Edits to a nanobody designed against the transcriptional regulator TrpI

The binder covered a mostly helical surface of TrpI, an HTH-type transcriptional regulator from Alphaproteobacteria, where exposed leucines and alanines lay among charged side chains. All structures and outcomes described here were computed predictions, and none came from a laboratory measurement.

The target sequence, which may represent a single domain, was: MAVAPPRPKGPPLNALRAFEAAARLGSFSLAALELNVSPGAVAQHVKAIELWAGASLFERHAQGVRLNQIGERVLPDFEAAFDLLADASRKLRLAAAPSEIRIAALPSVAQLWLSPRLPKIRRVIP

The starting nanobody (VHH) was: DVQLVESGGGLVQPGGSLRLSCAASESIFSLYSIAWYRQGPGEQRELVAVINLEGNTKYADSVKGRFTISRDNAKNMVYLLMSNLRPEDTAVYYCNRSKRSPWGQGTQVTVSS

Predicted structure:
Amino acid sequence: MAVAPPRPKGPPLNALRAFEAAARLGSFSLAALELNVSPGAVAQHVKAIELWAGASLFERHAQGVRLNQIGERVLPDFEAAFDLLADASRKLRLAAAPSEIRIAALPSVAQLWLSPRLPKIRRVIP
Amino acid sequence: DVQLVESGGGLVQPGGSLRLSCAASESIFSLYSIAWYRQGPGEQRELVAVINLEGNTKYADSVKGRFTISRDNAKNMVYLLMSNLRPEDTAVYYCNRSKRSPWGQGTQVTVSS
Repeated sequence: MAVAPPRPKGPPLNALRAFEAAARLGSFSLAALELNVSPGAVAQHVKAIELWAGASLFERHAQGVRLNQIGERVLPDFEAAFDLLADASRKLRLAAAPSEIRIAALPSVAQLWLSPRLPKIRRVIP
Repeated sequence: DVQLVESGGGLVQPGGSLRLSCAASESIFSLYSIAWYRQGPGEQRELVAVINLEGNTKYADSVKGRFTISRDNAKNMVYLLMSNLRPEDTAVYYCNRSKRSPWGQGTQVTVSS
């Protein structure tokens, strides 16, 4: 089979994330809180994706940020992409989980000994 | 599977306290800030409090000093501890990762003498 072409270059991942958060939350300040960066950093990342796209994605508004028609059209695809990344991250964490899941067949005494140290893992059942 | 589930509402007297719970999937809990919203009778839904992954918070002015949002990473839970409740806090309370995400059933809080 032919070698697959390389993936097209896109904007920096931080720019994609900042766009999705700001658009979804309707606020650079709330996006900054979610991403644990400054609102200025969010604005810079949004500017980066807009420069890459060659188009604005937000309208200027006195009451905050509002998506324009282009932004509204693409946001669902970005939300879906980040939901898939979240699910992949969950699967990675589950696959890397300690042997406590694999020891579910062990007697309850062994599980009680381990429970205080790994309560988070005992609750994760897909 | 990606839903956020609210619980803990009820009827309480003015000045009372109540703790709401928001159960989240691990994927939502690990990637998104989670917020509490409320909608009173005949009112629009409003943001109440938000907490990010690191525990940093933001509150609406109307609830500052009375409500506390917190998270329990071991249980994938977000809580809203409501203190010194007033009749105007009566609303259906929702947790969500954004205004754009589907809303759950919510949990009713009624503050009445």

Residues were numbered sequentially along each chain, without an antibody numbering scheme. Each candidate was made by editing the binder of the current lead, initially the starting design, and was compared with that lead.

The first candidate carried Y32→L in CDR1, and the predicted verdict was neutral. The tyrosine had rested against target R24 and hydrogen-bonded to target D83. The leucine lay against target E34 instead, the binder shifted, and binder L31 lost its contact with target A86. A medium-sized hydrophobic side chain thus seemed able to support a different arrangement of similar quality. The starting design remained the current lead.

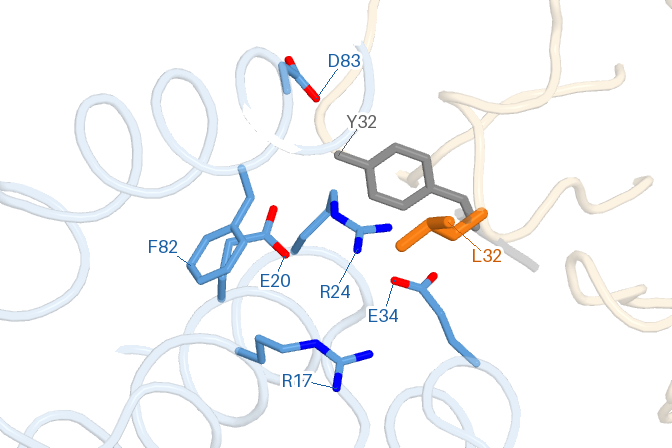
The Y32→L edit near target R24, E34 and D83, with the old side chain in gray, the new one in orange and target residues in blue. In every panel, a dashed line is a polar contact in that particular model; a bond that most other predictions lack is treated as absent in the text.

S33→R, also in CDR1, likely made the nanobody a looser binder. The serine had sat against target E34, hydrogen-bonding to it through both side chain and backbone. Arginine might have been expected to pair with a glutamate, but this candidate could not be placed reliably on the target and was dropped. The long side chain probably did not fit where a short hydroxyl had reached its partner.

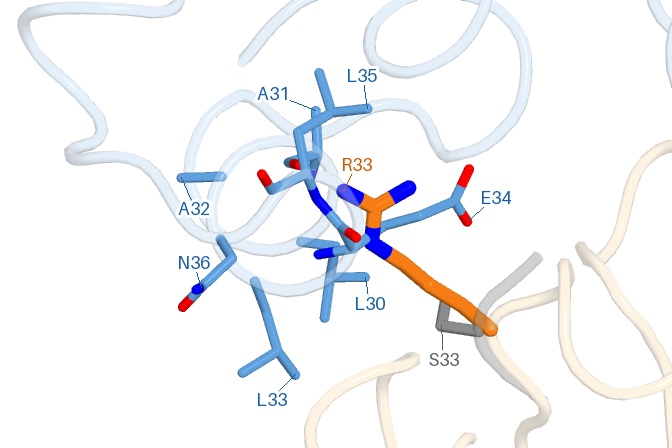
The S33→R edit laid onto the earlier design's pose, near target L30, L33 and E34.

For S33→I/S98→W, the model expected binding to fall. Binder S33 had bonded to target E34, while S98 in CDR3 had leaned on target R24. Both edits replaced a small polar residue with a larger hydrophobic one, and the binding mode became uncertain. Crowding at either site was plausible, but the two effects could not be separated. Neither edit was kept.

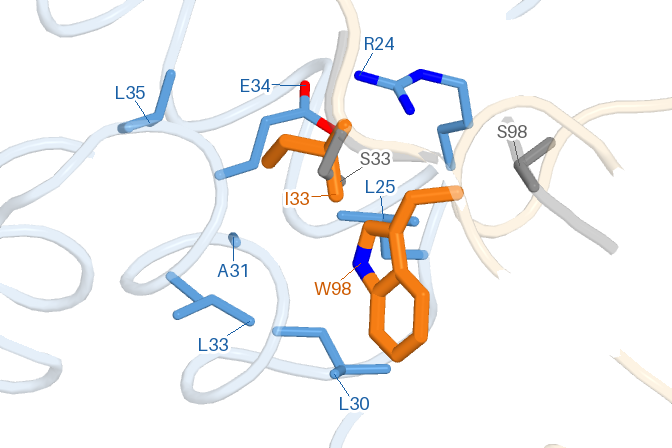
The S33→I/S98→W edits laid onto the earlier design's pose, near target R24, L25, L33 and E34.

The model suggested that S33→Y left affinity lower than before. Tyrosine retained a hydroxyl but carried it at the far end of a ring, poorly placed to repeat the serine's bond to target E34. No dependable complex emerged, and the serine stayed. Together with the arginine and isoleucine candidates, this pointed to a shortage of room at binder position 33.

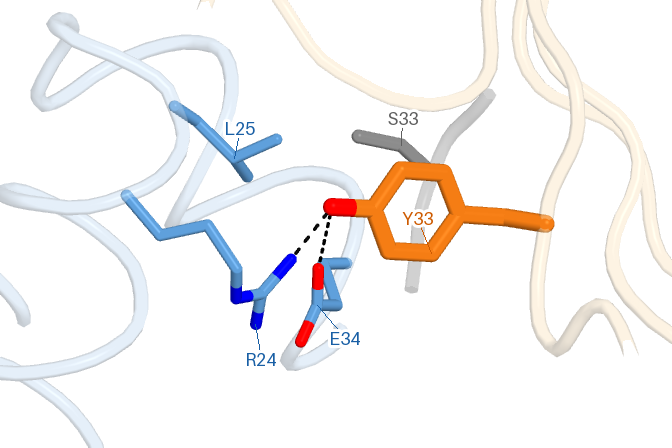
The S33→Y edit near target R24, L25 and E34.

Y32→W was assessed next, and the prediction was a loss. Tryptophan preserved aromatic character but lacked the hydroxyl with which tyrosine could bond to target D83, and the model did not settle on a placement. Because leucine had been tolerated without that hydroxyl, the size or shape of the double ring was the likelier problem. The edit was discarded.

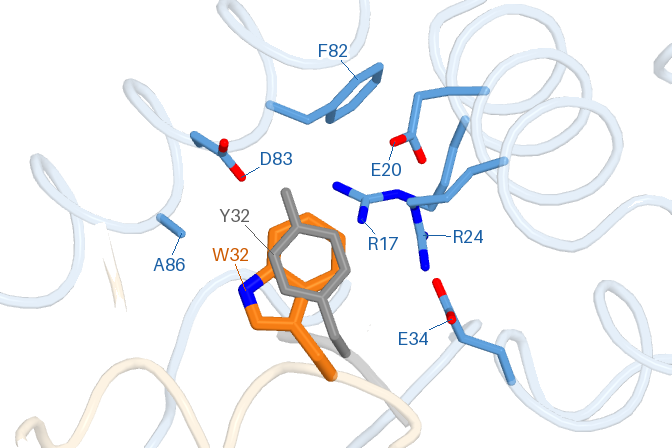
The Y32→W edit near target R24, E34, F82 and D83.

K58→E/S98→G likely produced a tighter binder. In CDR2, the lysine's hydrogen bond to target S29 gave way to contact between the glutamate and target L33. In CDR3, the serine had rested on target R24, whereas the glycine only grazed target R24 and L25. Its neighbors became more engaged: binder R97 settled against target R24, and binder K99 and R100 formed main-chain hydrogen bonds with the backbone of that residue. Glycine may have let the loop approach more closely, although neither edit was tested alone. This candidate became the current lead.

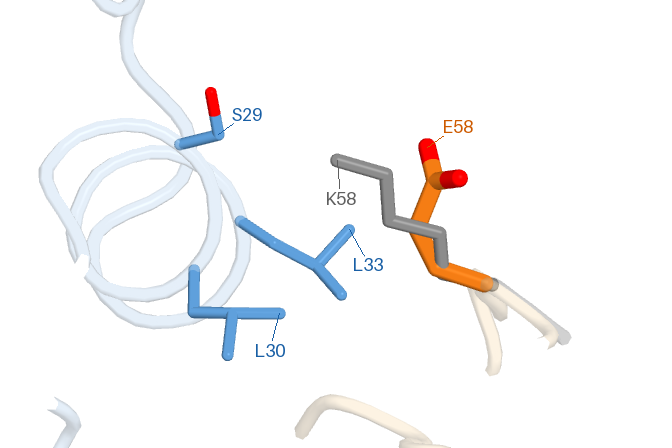
The K58→E edit near target S29, L30 and L33.

For Y32→A, binding was expected to fall sharply. In the current lead, the tyrosine lay against target R24 and hydrogen-bonded to target D83 and the backbone of target F82. A methyl group could hardly replace these interactions, and the candidate had no well-defined position on the target. Unlike leucine, alanine was presumably too small to make useful contact elsewhere. The tyrosine was retained.

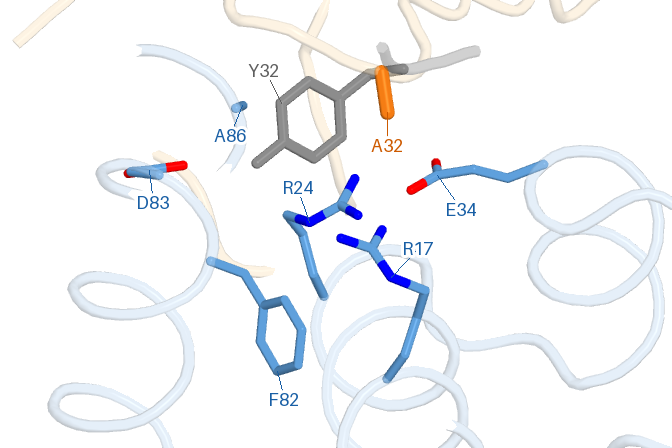
The Y32→A edit near target R24, F82 and D83.

The model suggested that K99→N, in CDR3, left affinity higher than before. The asparagine preserved the main-chain hydrogen bond with target R24 but gave up the lysine's contact with target G26. Elsewhere, binder V50 gained contact with target L30, and binder R100 lost its main-chain bond to target R24. These exchanges did not clearly explain the result, though removing a positive charge near the target arginine may have helped. The edit was carried into the current lead.

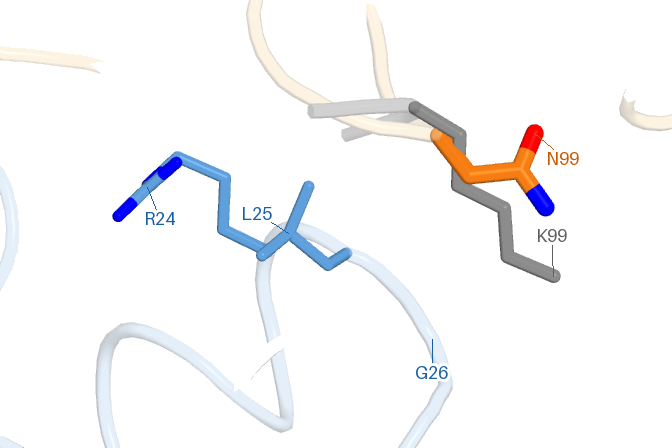
The K99→N edit near target R24, L25 and G26.

With N52→H in CDR2, the predicted verdict was a large loss. The asparagine had nestled against target L33 and hydrogen-bonded to its backbone. Histidine can also donate a hydrogen bond, but its larger, rigid ring probably could not meet the same geometry so close to the target's main chain. The resulting complex was uncertain, and the edit was not adopted.

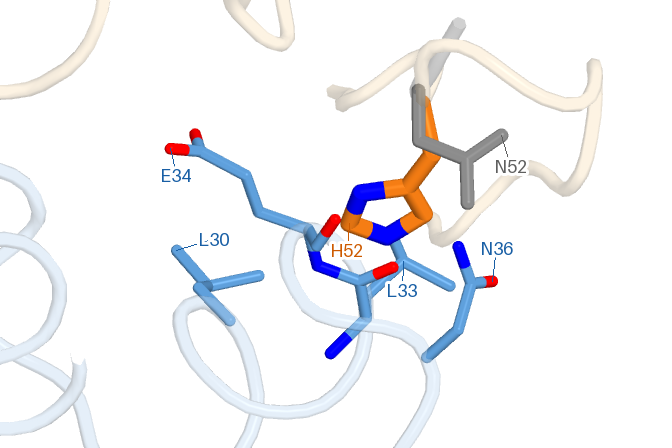
The N52→H edit laid onto the earlier design's pose, near target L33, E34 and N36.

L31→R/E58→D likely made a much looser binder. Binder L31 in CDR1 had touched target A86, and binder E58 had touched target L33. With both changed, the model found no convincing way to seat the nanobody. One edit brought a charge to a nonpolar contact and the other shortened an acidic side chain, but this candidate alone could not show which mattered. Both were set aside.

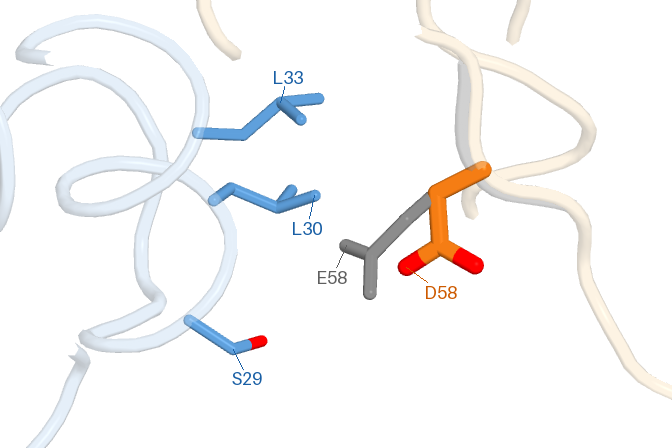
The E58→D edit laid onto the earlier design's pose, near target S29, L30 and L33.

For R97→Y in CDR3, the model expected binding to drop steeply. The arginine had formed a salt bridge with target D83 and a backbone hydrogen bond to target R24, and it lay against R24 despite their like charges. Tyrosine removed that possible repulsion but also the salt bridge, and no reliable placement remained. The pairing with D83 apparently outweighed the cost of neighboring positive charges, so the arginine stayed.

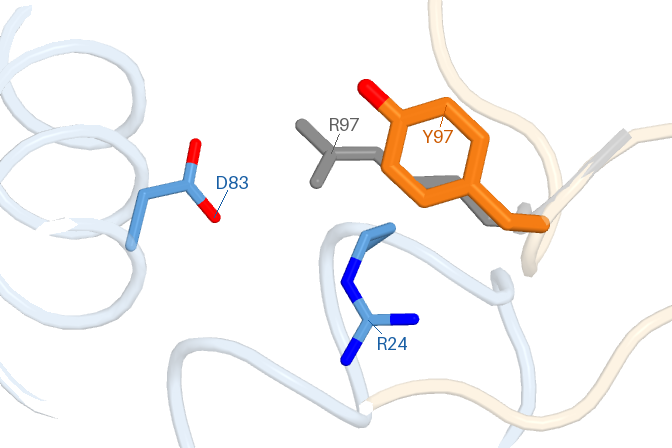
The R97→Y edit laid onto the earlier design's pose, near target R24 and D83.

The model suggested that R100→K, also in CDR3, lowered affinity. The arginine had lain along target R24 and L75 and formed a salt bridge with target E72. The lysine still touched R24 but paired with target E79, leaving both L75 and E72. Positive charge alone therefore seemed insufficient, and arginine's longer reach and flat guanidinium group probably suited this site better. The current lead was unchanged.

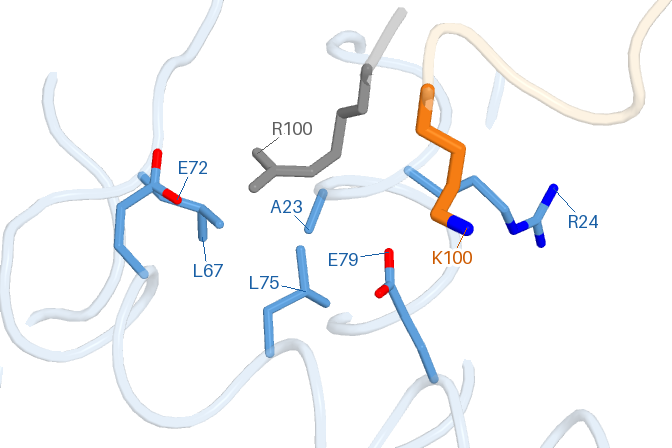
The R100→K edit near target R24, E72, L75 and E79.

V50→Y/R100→H was then assessed, and the predicted loss was large. Binder V50 in CDR2 had fitted against target L30 and L33, while binder R100 had reached target R24, L75 and E72. The edited nanobody had no trustworthy binding mode. Tyrosine may have crowded the leucines, and the shorter, mostly neutral histidine was unlikely to maintain the salt bridge to E72. Their separate effects were unknown, and neither was kept.

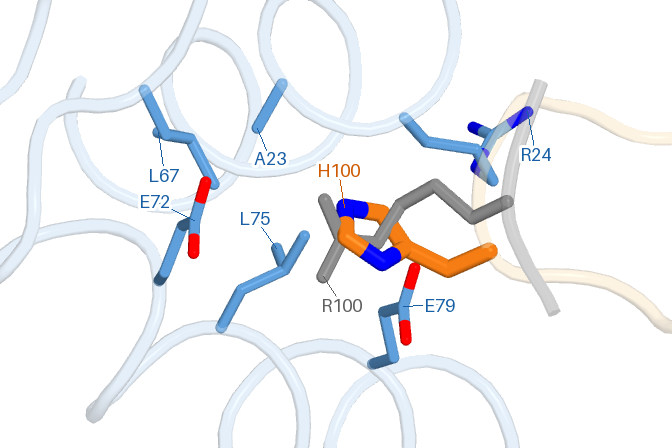
The R100→H edit near target R24, E72, L75 and E79.

E58→T/R97→E likely left the nanobody a far looser binder. The first edit shortened the side chain that touched target L33. The second reversed the charge facing target D83, turning a salt bridge into a probable repulsion. The complex could not be modelled with confidence, and the pair was dropped. The earlier result for R97→Y made position 97 the natural suspect, although the threonine could also have contributed.

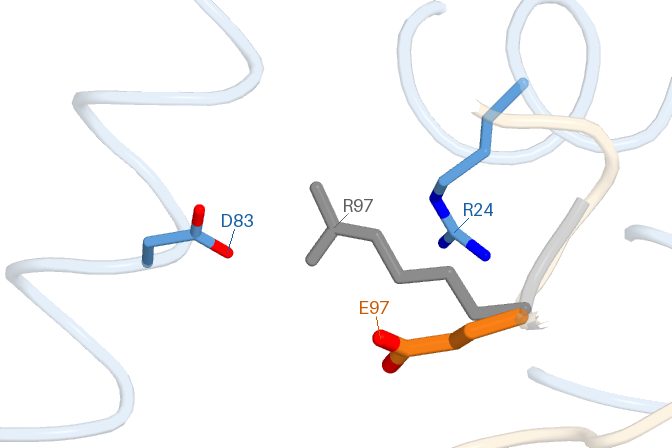
The R97→E edit laid onto the earlier design's pose, near target R24 and D83.

For L31→F in CDR1, the model expected binding to rise substantially. The leucine had reached only target A86, whereas the phenylalanine spread across target F82, L85 and A86. Binder S27 also came into contact with target A86, and binder Y32 gained hydrogen bonds to the backbone of target F82 and D83. The broader ring appeared to cover a hydrophobic patch that leucine had left partly unused, helping the surrounding loop settle against the helix. This candidate became the current lead.

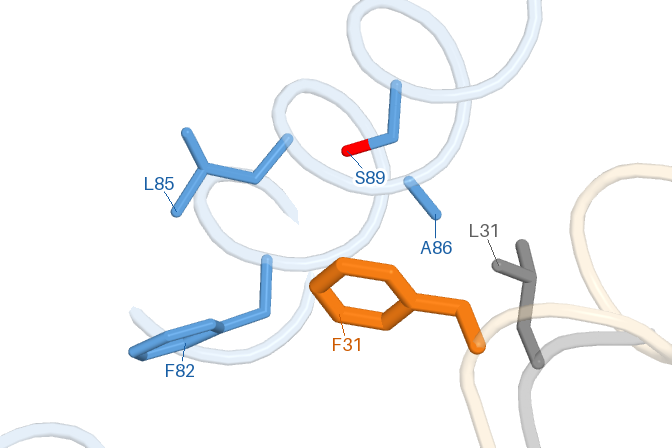
The L31→F edit near target F82, L85, A86 and S89.

The model suggested that E58→D, on its own, left affinity about where it was. In the current lead, the glutamate only brushed target S29, L30 and L33, and the aspartate made similarly faint contact with L30 and L33. This tolerance implied that L31→R had driven the earlier predicted loss for L31→R/E58→D, although the two comparisons used different leads. The glutamate was retained.

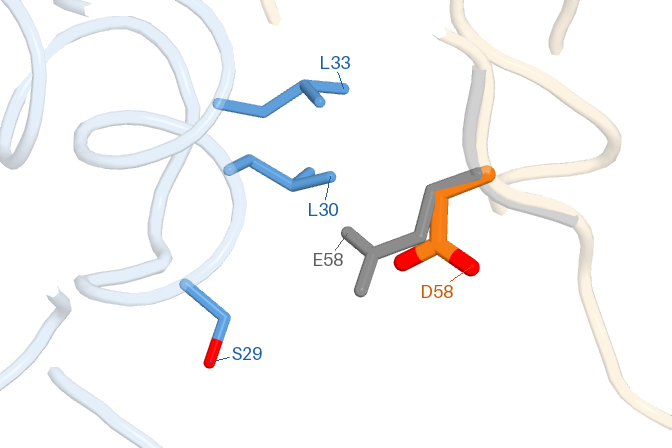
The E58→D edit near target S29, L30 and L33.

The best design overall carried L31→F/K58→E/S98→G/K99→N. It was predicted to bind far better than the starting nanobody, and its interface was modelled with confidence.

Its sequence was: DVQLVESGGGLVQPGGSLRLSCAASESIFSFYSIAWYRQGPGEQRELVAVINLEGNTEYADSVKGRFTISRDNAKNMVYLLMSNLRPEDTAVYYCNRGNRSPWGQGTQVTVSS

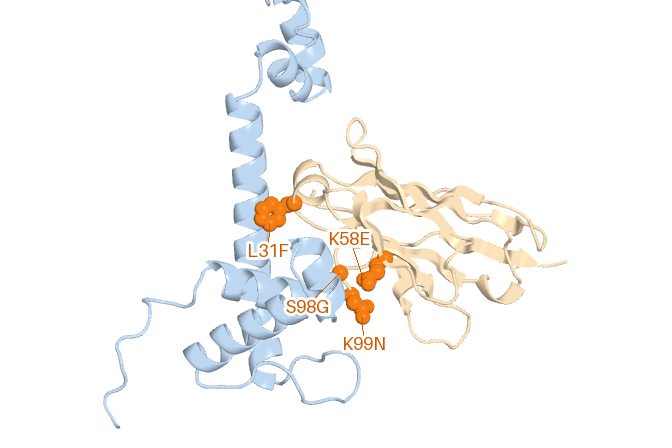
The whole final complex, with the target in pale blue, the binder in pale orange and side chains that differ from the start shown as orange spheres.

Taken together, the predictions favored an aromatic ring at binder position 31, covering target F82, L85 and A86, beside a tyrosine at 32 that lay against target R24 and bonded to target D83. They favored arginines at binder 97, paired with target D83, and at binder 100, which in the final design touched target L75 and paired with target E72 and E79. Compact polar residues suited the close contacts: binder S33 at target E34, and binder N52 at the backbone of target L33. Binder L47 and V50 supplied nonpolar contact with target L30 and L33, though neither was varied alone. Binder G98 and N99 accompanied a CDR3 backbone bonded to target R24, while position 58 was peripheral and accepted either acidic residue. The predictions argued against larger side chains at binder 33, histidine at 52, alanine or tryptophan at 32, replacing either CDR3 arginine and, more tentatively, a positive charge at 31.